Student: The target is a twin-arginine translocation signal domain-containing protein from Halobacteria.

Target sequence: MTGSDPTSRRRVLTTLGTGIAAAAAGCLGSQDGLGGQPTYEDGTVSGINESNASNRSASEMTTASSLAQQEPSSSVTPLDPISLRSHEFVVESGYLGSTIQGTVENTGSDRIQTVEVRTRVYDDAGNMLGRYLASTGDLNGGSTWEFQVIVLEAPSDVASYDITVLGTPS

Starting binder: QEENLSPKERRRYLKELVKILLSQMREARRRFREENPNFSMQNPEDREKVLRELRKKLEELSDEYPESVLRETFRIMKEYLQ

Folding the sequences together gives this model.
Amino acid sequence: MTGSDPTSRRRVLTTLGTGIAAAAAGCLGSQDGLGGQPTYEDGTVSGINESNASNRSASEMTTASSLAQQEPSSSVTPLDPISLRSHEFVVESGYLGSTIQGTVENTGSDRIQTVEVRTRVYDDAGNMLGRYLASTGDLNGGSTWEFQVIVLEAPSDVASYDITVLGTPS
Amino acid sequence: QEENLSPKERRRYLKELVKILLSQMREARRRFREENPNFSMQNPEDREKVLRELRKKLEELSDEYPESVLRETFRIMKEYLQ
């Protein structure tokens, strides 16, 4: 008289059905007010160990902090022609240190005046450690931008990140 | 002009100069975009125009900062702009 199996799922389902209704699941699949809130894509950190995890010197940290302290633009929004083609966490030497690197493409025909990549980094408990960005100007139609976002946390402290890309509407 | 900079003084100068050059970079981009509808930071020639403006700014500051720090800051910004 053991209804442990599907019933364990049913107990949870009952609770979930009340609290999270199926509508939420559908909405999670497409987040999109046109010109609305950005949708962040998840990223993982792998391949980091003591032998390749470098720490910045005090001078390198000063440089990295100065470059990383950029203000998010108030004139950018999600845009359909901007495609985030790739992203990964990369440890560099020197002041660059922890970085998120990848490519963005303008798949449309019109020039985008400002393109801004925004990232958020998290520890292994899911706490946000920081927000970092990079931007470029005047990305022509069909062109790609190889971006590099400076992250101030040590590589060993970052368990995951998420990322979005925004641009100025024409 | 070479000086015996303490590590703390060197870091202070670098912090100040990077902030100044980021501001100058944004100003130069804004101006060049207004002058040339085809201006793009993805265009190497246009990036070089911005780098020239940064170099001019550093030359204006040559009496206020040690030359070694000015050179290092330009190298950092050149690498940063790719």

Tutor: Every structure and change in binding here is a computer prediction, with nothing measured in the lab.

Student: What does the first step, N38D in the binder's loop, do?

Tutor: It is predicted to be harmless but brings no gain, so the starting design remains the template, the best so far. Asparagine and aspartate both only graze target R111, and the added negative charge forms no salt bridge.

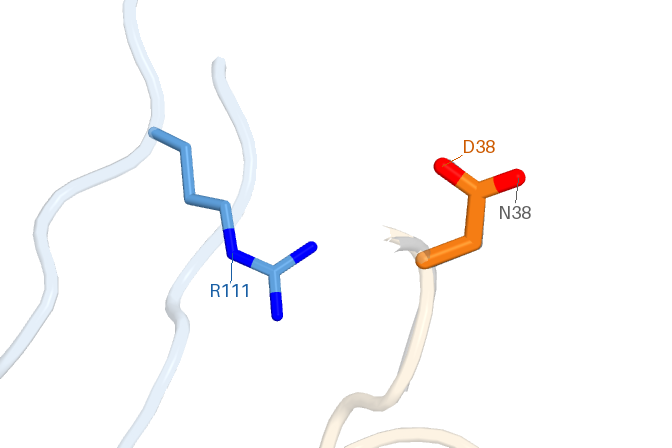
N38D near target R111, with the old binder overlaid on the new pose, the old side chain gray, the new one orange and the target blue. These views use one predicted model apiece and draw its polar contacts as dashes; some don't hold up in repeat predictions, and the text doesn't count them.

Student: And M41S, also in the loop?

Tutor: That is predicted to be very harmful. Methionine rests against target G137, and their backbones share a hydrogen bond. With serine, the binder has no reliable placement. Serine could make the same backbone bond, so the larger side chain probably helps seat the loop.

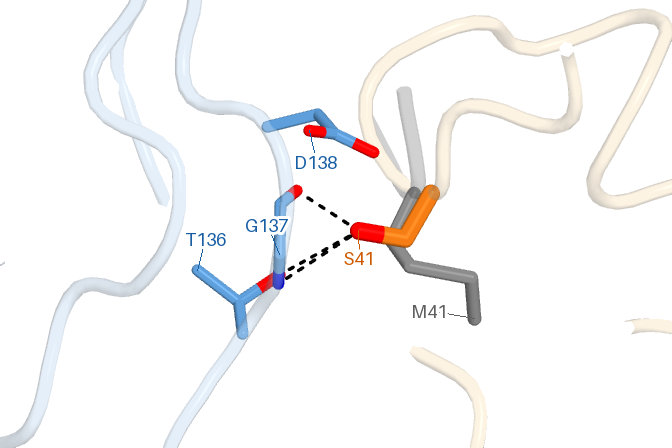
M41S beside target T136, G137 and D138.

Student: What about I76L in helix 3?

Tutor: Strongly harmful, by the prediction. Isoleucine fits against target T63 and Y95, whereas leucine leaves the binding arrangement uncertain. The two are equal in size and both hydrophobic, which suggests that the branching of the side chain matters.

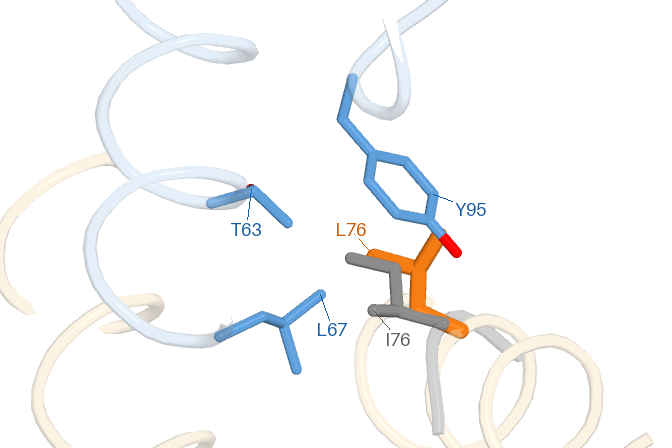
I76L overlaid on the template's pose, with target T63, L67 and Y95.

Student: Next door, how does M77Y fare?

Tutor: It too is predicted to be very harmful. Methionine only brushes target L67, and with tyrosine no convincing complex emerges. The rigid ring or its polar hydroxyl may be hard to accommodate there.

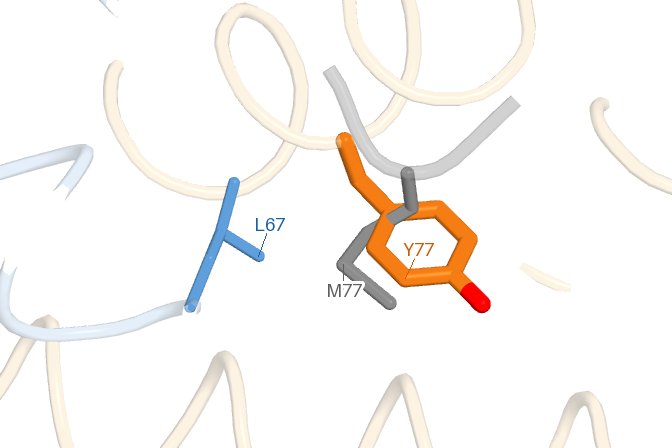
M77Y next to target L67.

Student: And E79L, further along that helix?

Tutor: The prediction calls it harmful. Leucine still leans on target Y95 but cannot make glutamate's hydrogen bond to it. Elsewhere, binder K15 and I76 gain contacts, while R11 loses target A58 and S59 and binder Q42 loses target W145, so the cost may not be purely local.

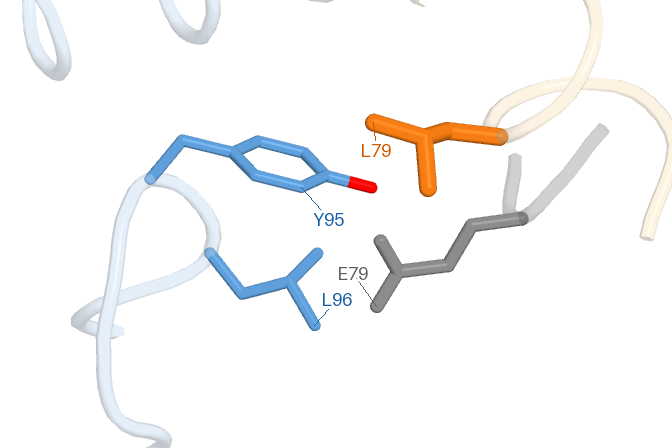
E79L with target Y95 and L96.

Student: What does E79K do?

Tutor: This mutation is predicted to be helpful and enters the template. Lysine also gives up the hydrogen bond, but lies against both Y95 and L96 of the target. Its long carbon chain plausibly covers these loop residues while its charged tip stays in water.

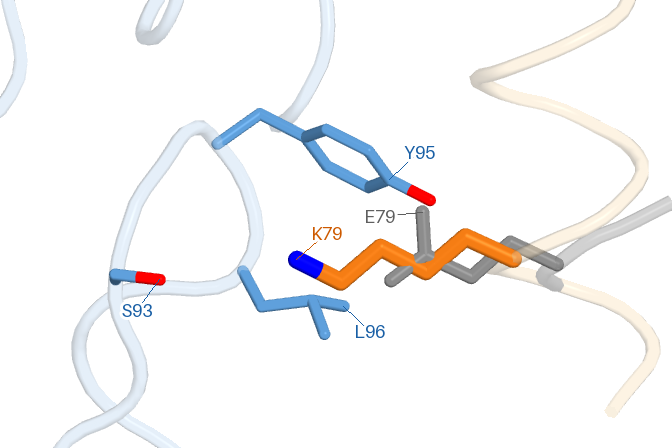
E79K with target S93, Y95 and L96.

Student: Over in helix 1, what about L14H?

Tutor: It comes out as very harmful in the prediction. Leucine makes only glancing contact with target S59 and T63, yet the histidine variant cannot be placed reliably. Those contacts explain little; perhaps leucine supports the binder's own fold.

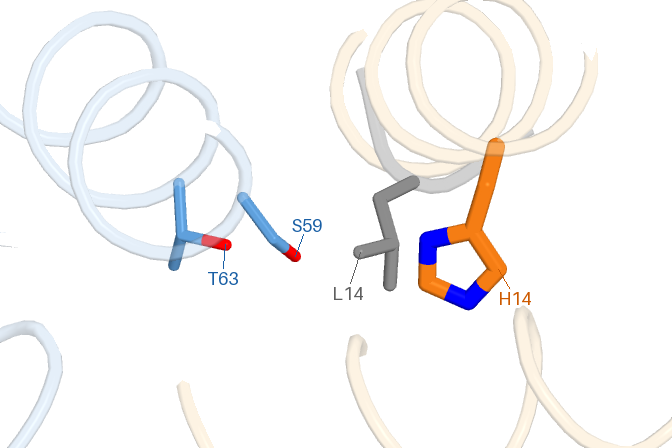
L14H superimposed on the template's pose, near target S59 and T63.

Student: And R11V, a turn earlier?

Tutor: That is predicted to be harmful. Arginine lies along A58, S59 and T62 of the target's helix. Valine keeps the latter two but loses A58, presumably because it is too short.

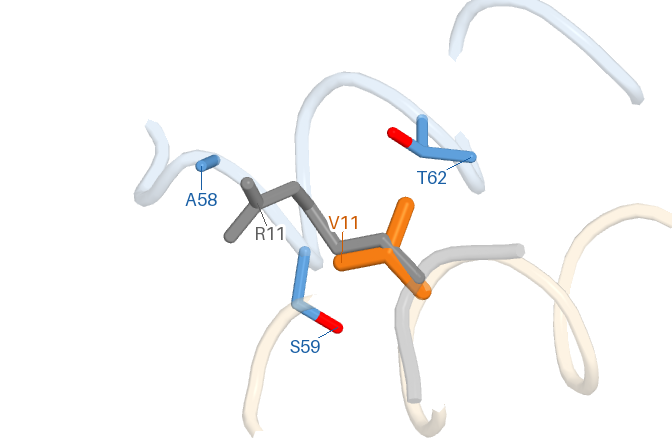
R11V facing target A58, S59 and T62.

Student: Back in the loop, what happens with P37N?

Tutor: The predicted effect is severely harmful. Proline's backbone hydrogen-bonds to target R111, and with asparagine the binder finds no dependable position. Proline's rigidity may hold the loop in shape for binding.

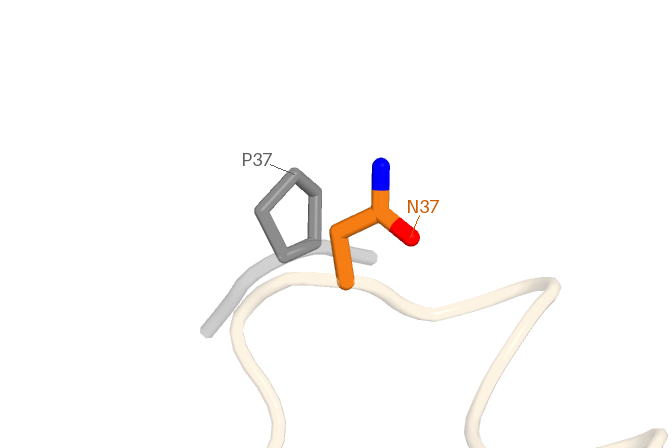
P37N overlaid on the template's pose, with no target residue near enough to draw.

Student: What about N38D again, now that the template has K79?

Tutor: This time it is predicted to be helpful, and it is kept. Asparagine grazes target R111, while aspartate makes no lasting target contact, though binder R33 now meets R111. The benefit seems indirect, and a mutation's outcome can evidently vary with its template.

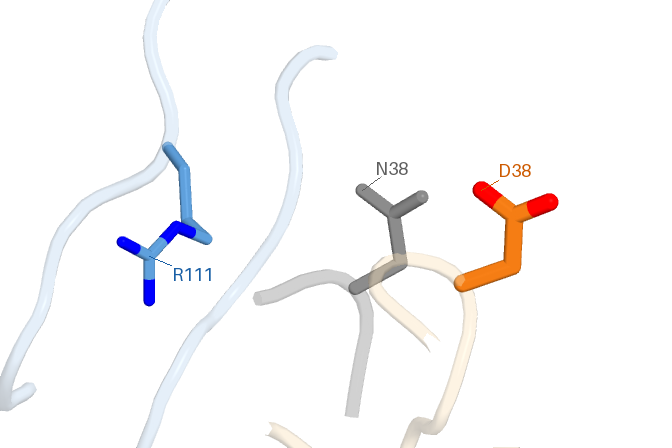
N38D shown with target R111.

Student: How does R29I in helix 1 do?

Tutor: Very harmful, according to the prediction. Arginine only skims target T136 and G137, but isoleucine leaves no trustworthy complex. Such light contacts do not account for so large a loss.

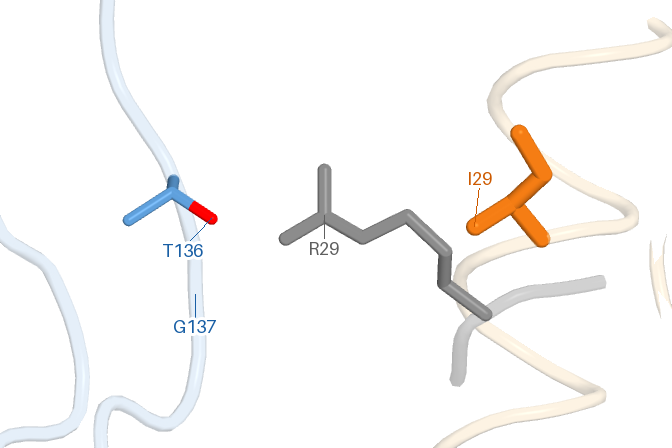
R29I superimposed on the template's pose, beside target T136 and G137.

Student: And M25K+M77F, in helices 1 and 3?

Tutor: The pair is predicted to be helpful, and both join the template. Neither residue at binder position 25 holds a target contact. Phenylalanine presses against target L67, which methionine only brushed, and binder R29 now rests on target G137 and forms a salt bridge with D138. A ring without tyrosine's hydroxyl may suit the hydrophobic L67, but neither mutation can be credited alone.

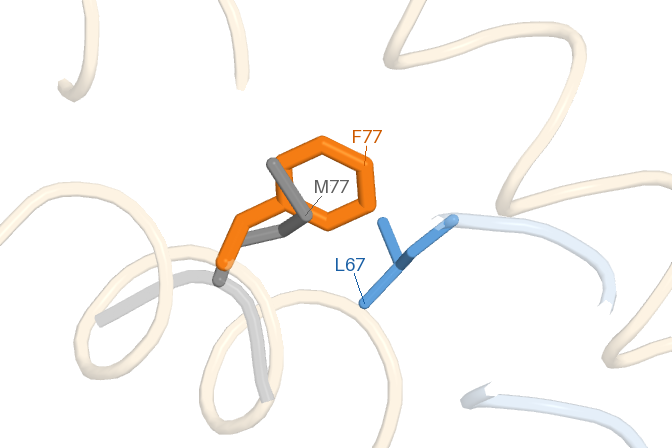
M77F next to target L67.

Student: What comes of L22F+I76M, in those same helices?

Tutor: Together they are predicted to be very harmful. Binder L22 sits against target L67, while binder I76 contacts target T63 and Y95, now with a backbone hydrogen bond to Y95. The variant has no clear placement. Either replacement could spoil a close fit, and this step cannot separate them.

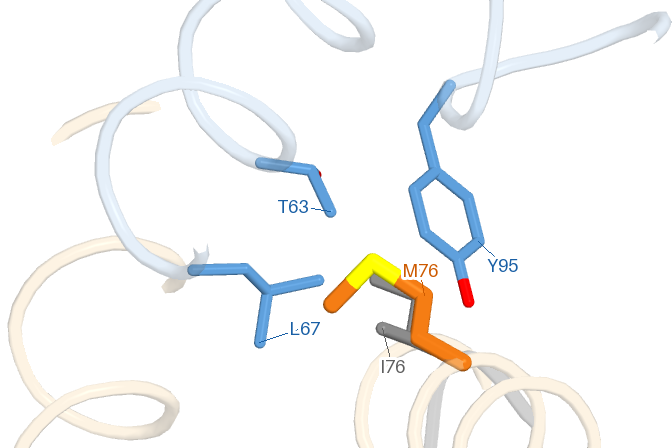
I76M overlaid on the template's pose, with target T63, L67 and Y95.

Student: And K79M?

Tutor: The prediction is that it is harmful. Methionine covers target Y95 and L96 as lysine does, although binder R29 slips off target G137. Taken with E79L, this suggests that the position prefers a charged tip to a wholly nonpolar side chain.

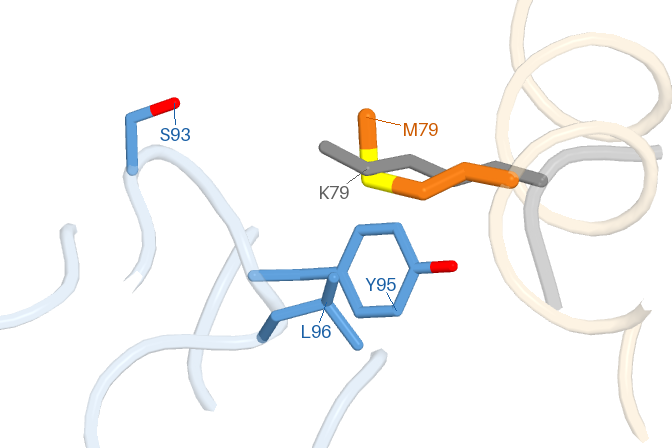
K79M with target S93, Y95 and L96.

Student: What does L22Y do?

Tutor: It is predicted to be harmful. Tyrosine trades leucine's contact with target L67 for a hydrogen bond to target Q70, and binder R29 again loses target G137. The polar bond apparently does not repay the lost hydrophobic packing.

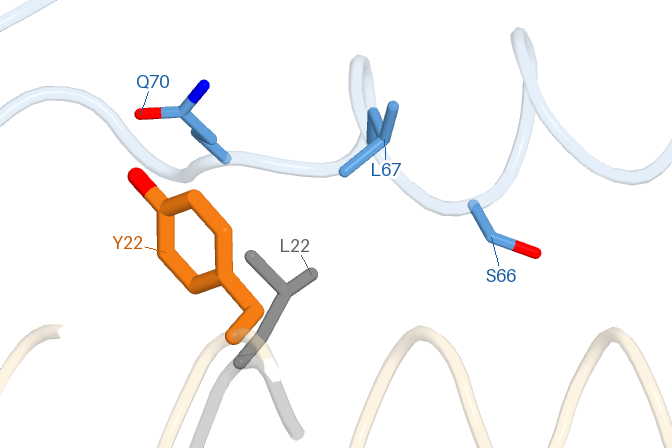
L22Y near target S66, L67 and Q70.

Student: How about K15R in helix 1?

Tutor: Harmless, with no real change predicted, so the template keeps lysine. Lysine lightly touches target T62 and S66, and arginine settles onto T62. Both are long and positive, and the closer contact seems to add little.

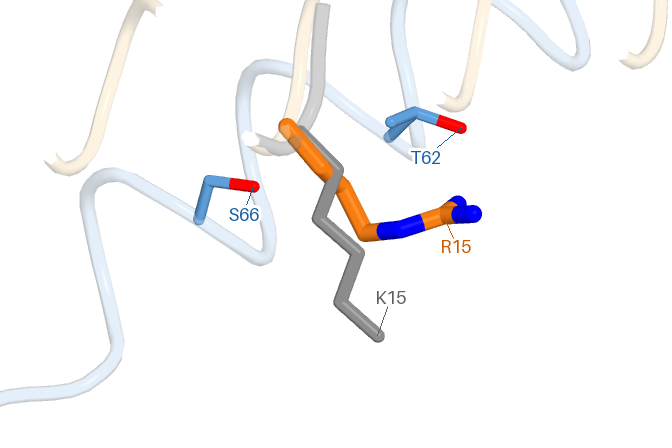
K15R beside target T62 and S66.

Student: And R29S?

Tutor: It is predicted to be harmless, though no better, and is not kept. Arginine hydrogen-bonds to the backbone of target Q113, rests on G137 and pairs with D138, whereas serine holds no target contact. Those interactions may be worth little because water competes for the polar groups.

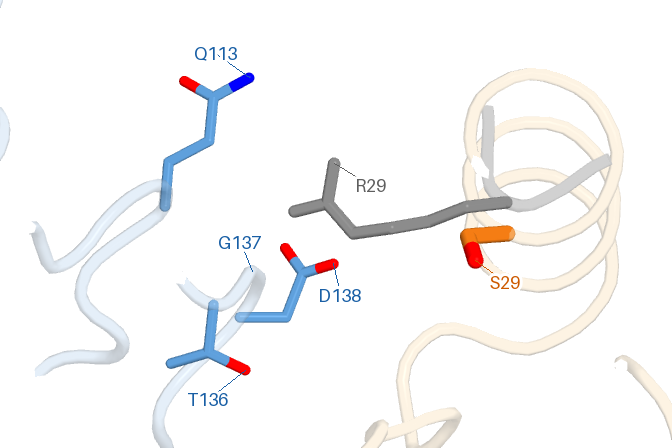
R29S with target Q113, T136, G137 and D138.

Student: What about R29Q?

Tutor: The prediction is again neutral, and the template stands. Glutamine gives up the same contacts as serine. The harm from isoleucine may therefore reflect its branched, hydrophobic side chain, although that step uses an earlier template.

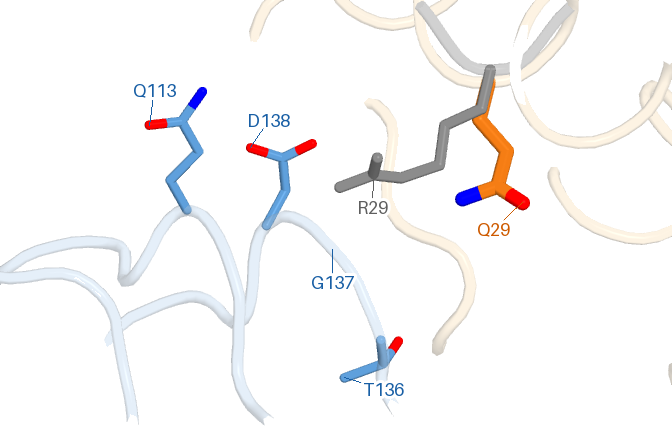
R29Q with target Q113, T136, G137 and D138.

Student: Which design is best overall?

Tutor: The one carrying M25K+N38D+M77F+E79K. Its predicted binding is far better than that of the starting design, and its interface is modelled with confidence.

Final binder: QEENLSPKERRRYLKELVKILLSQKREARRRFREENPDFSMQNPEDREKVLRELRKKLEELSDEYPESVLRETFRIFKKYLQ

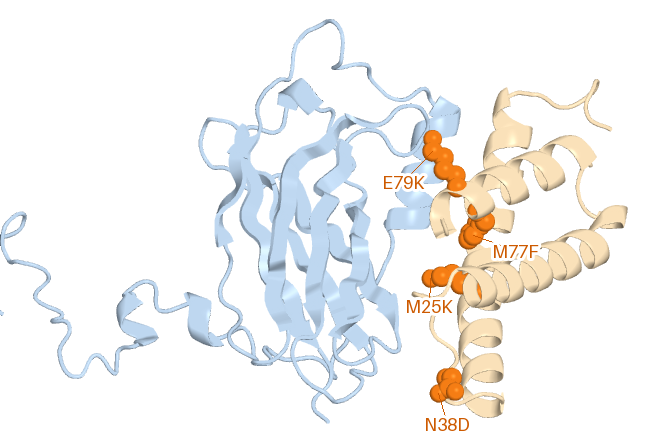
The whole final complex, with the target pale blue, the binder pale orange and the side chains that differ from the start as orange spheres.

Student: So what does this target want from a binder?

Tutor: The predictions favor hydrophobic packing around target L67, supplied by binder V18, L22, F77 and Y80, with the long binder R11 lying along target A58, S59 and T62. They favor isoleucine at binder position 76, against target T63 and Y95, and lysine at 79, across target Y95 and L96.

At a more polar patch, binder R33 forms a salt bridge with target D138, and binder S40 bonds to that residue's backbone. Binder Q42 bonds to target T136 and rests against L139 and W145. Nearby, the binder's loop does best with P37, D38 and M41, while its position 29 accepts arginine, serine or glutamine.

In the binder, the predictions argue against nonpolar replacements at 79, tyrosine at 22 or 77, valine at 11 and even leucine at 76. They also disfavor histidine at 14 and isoleucine at 29, so a position that scarcely meets the target is not necessarily free to change.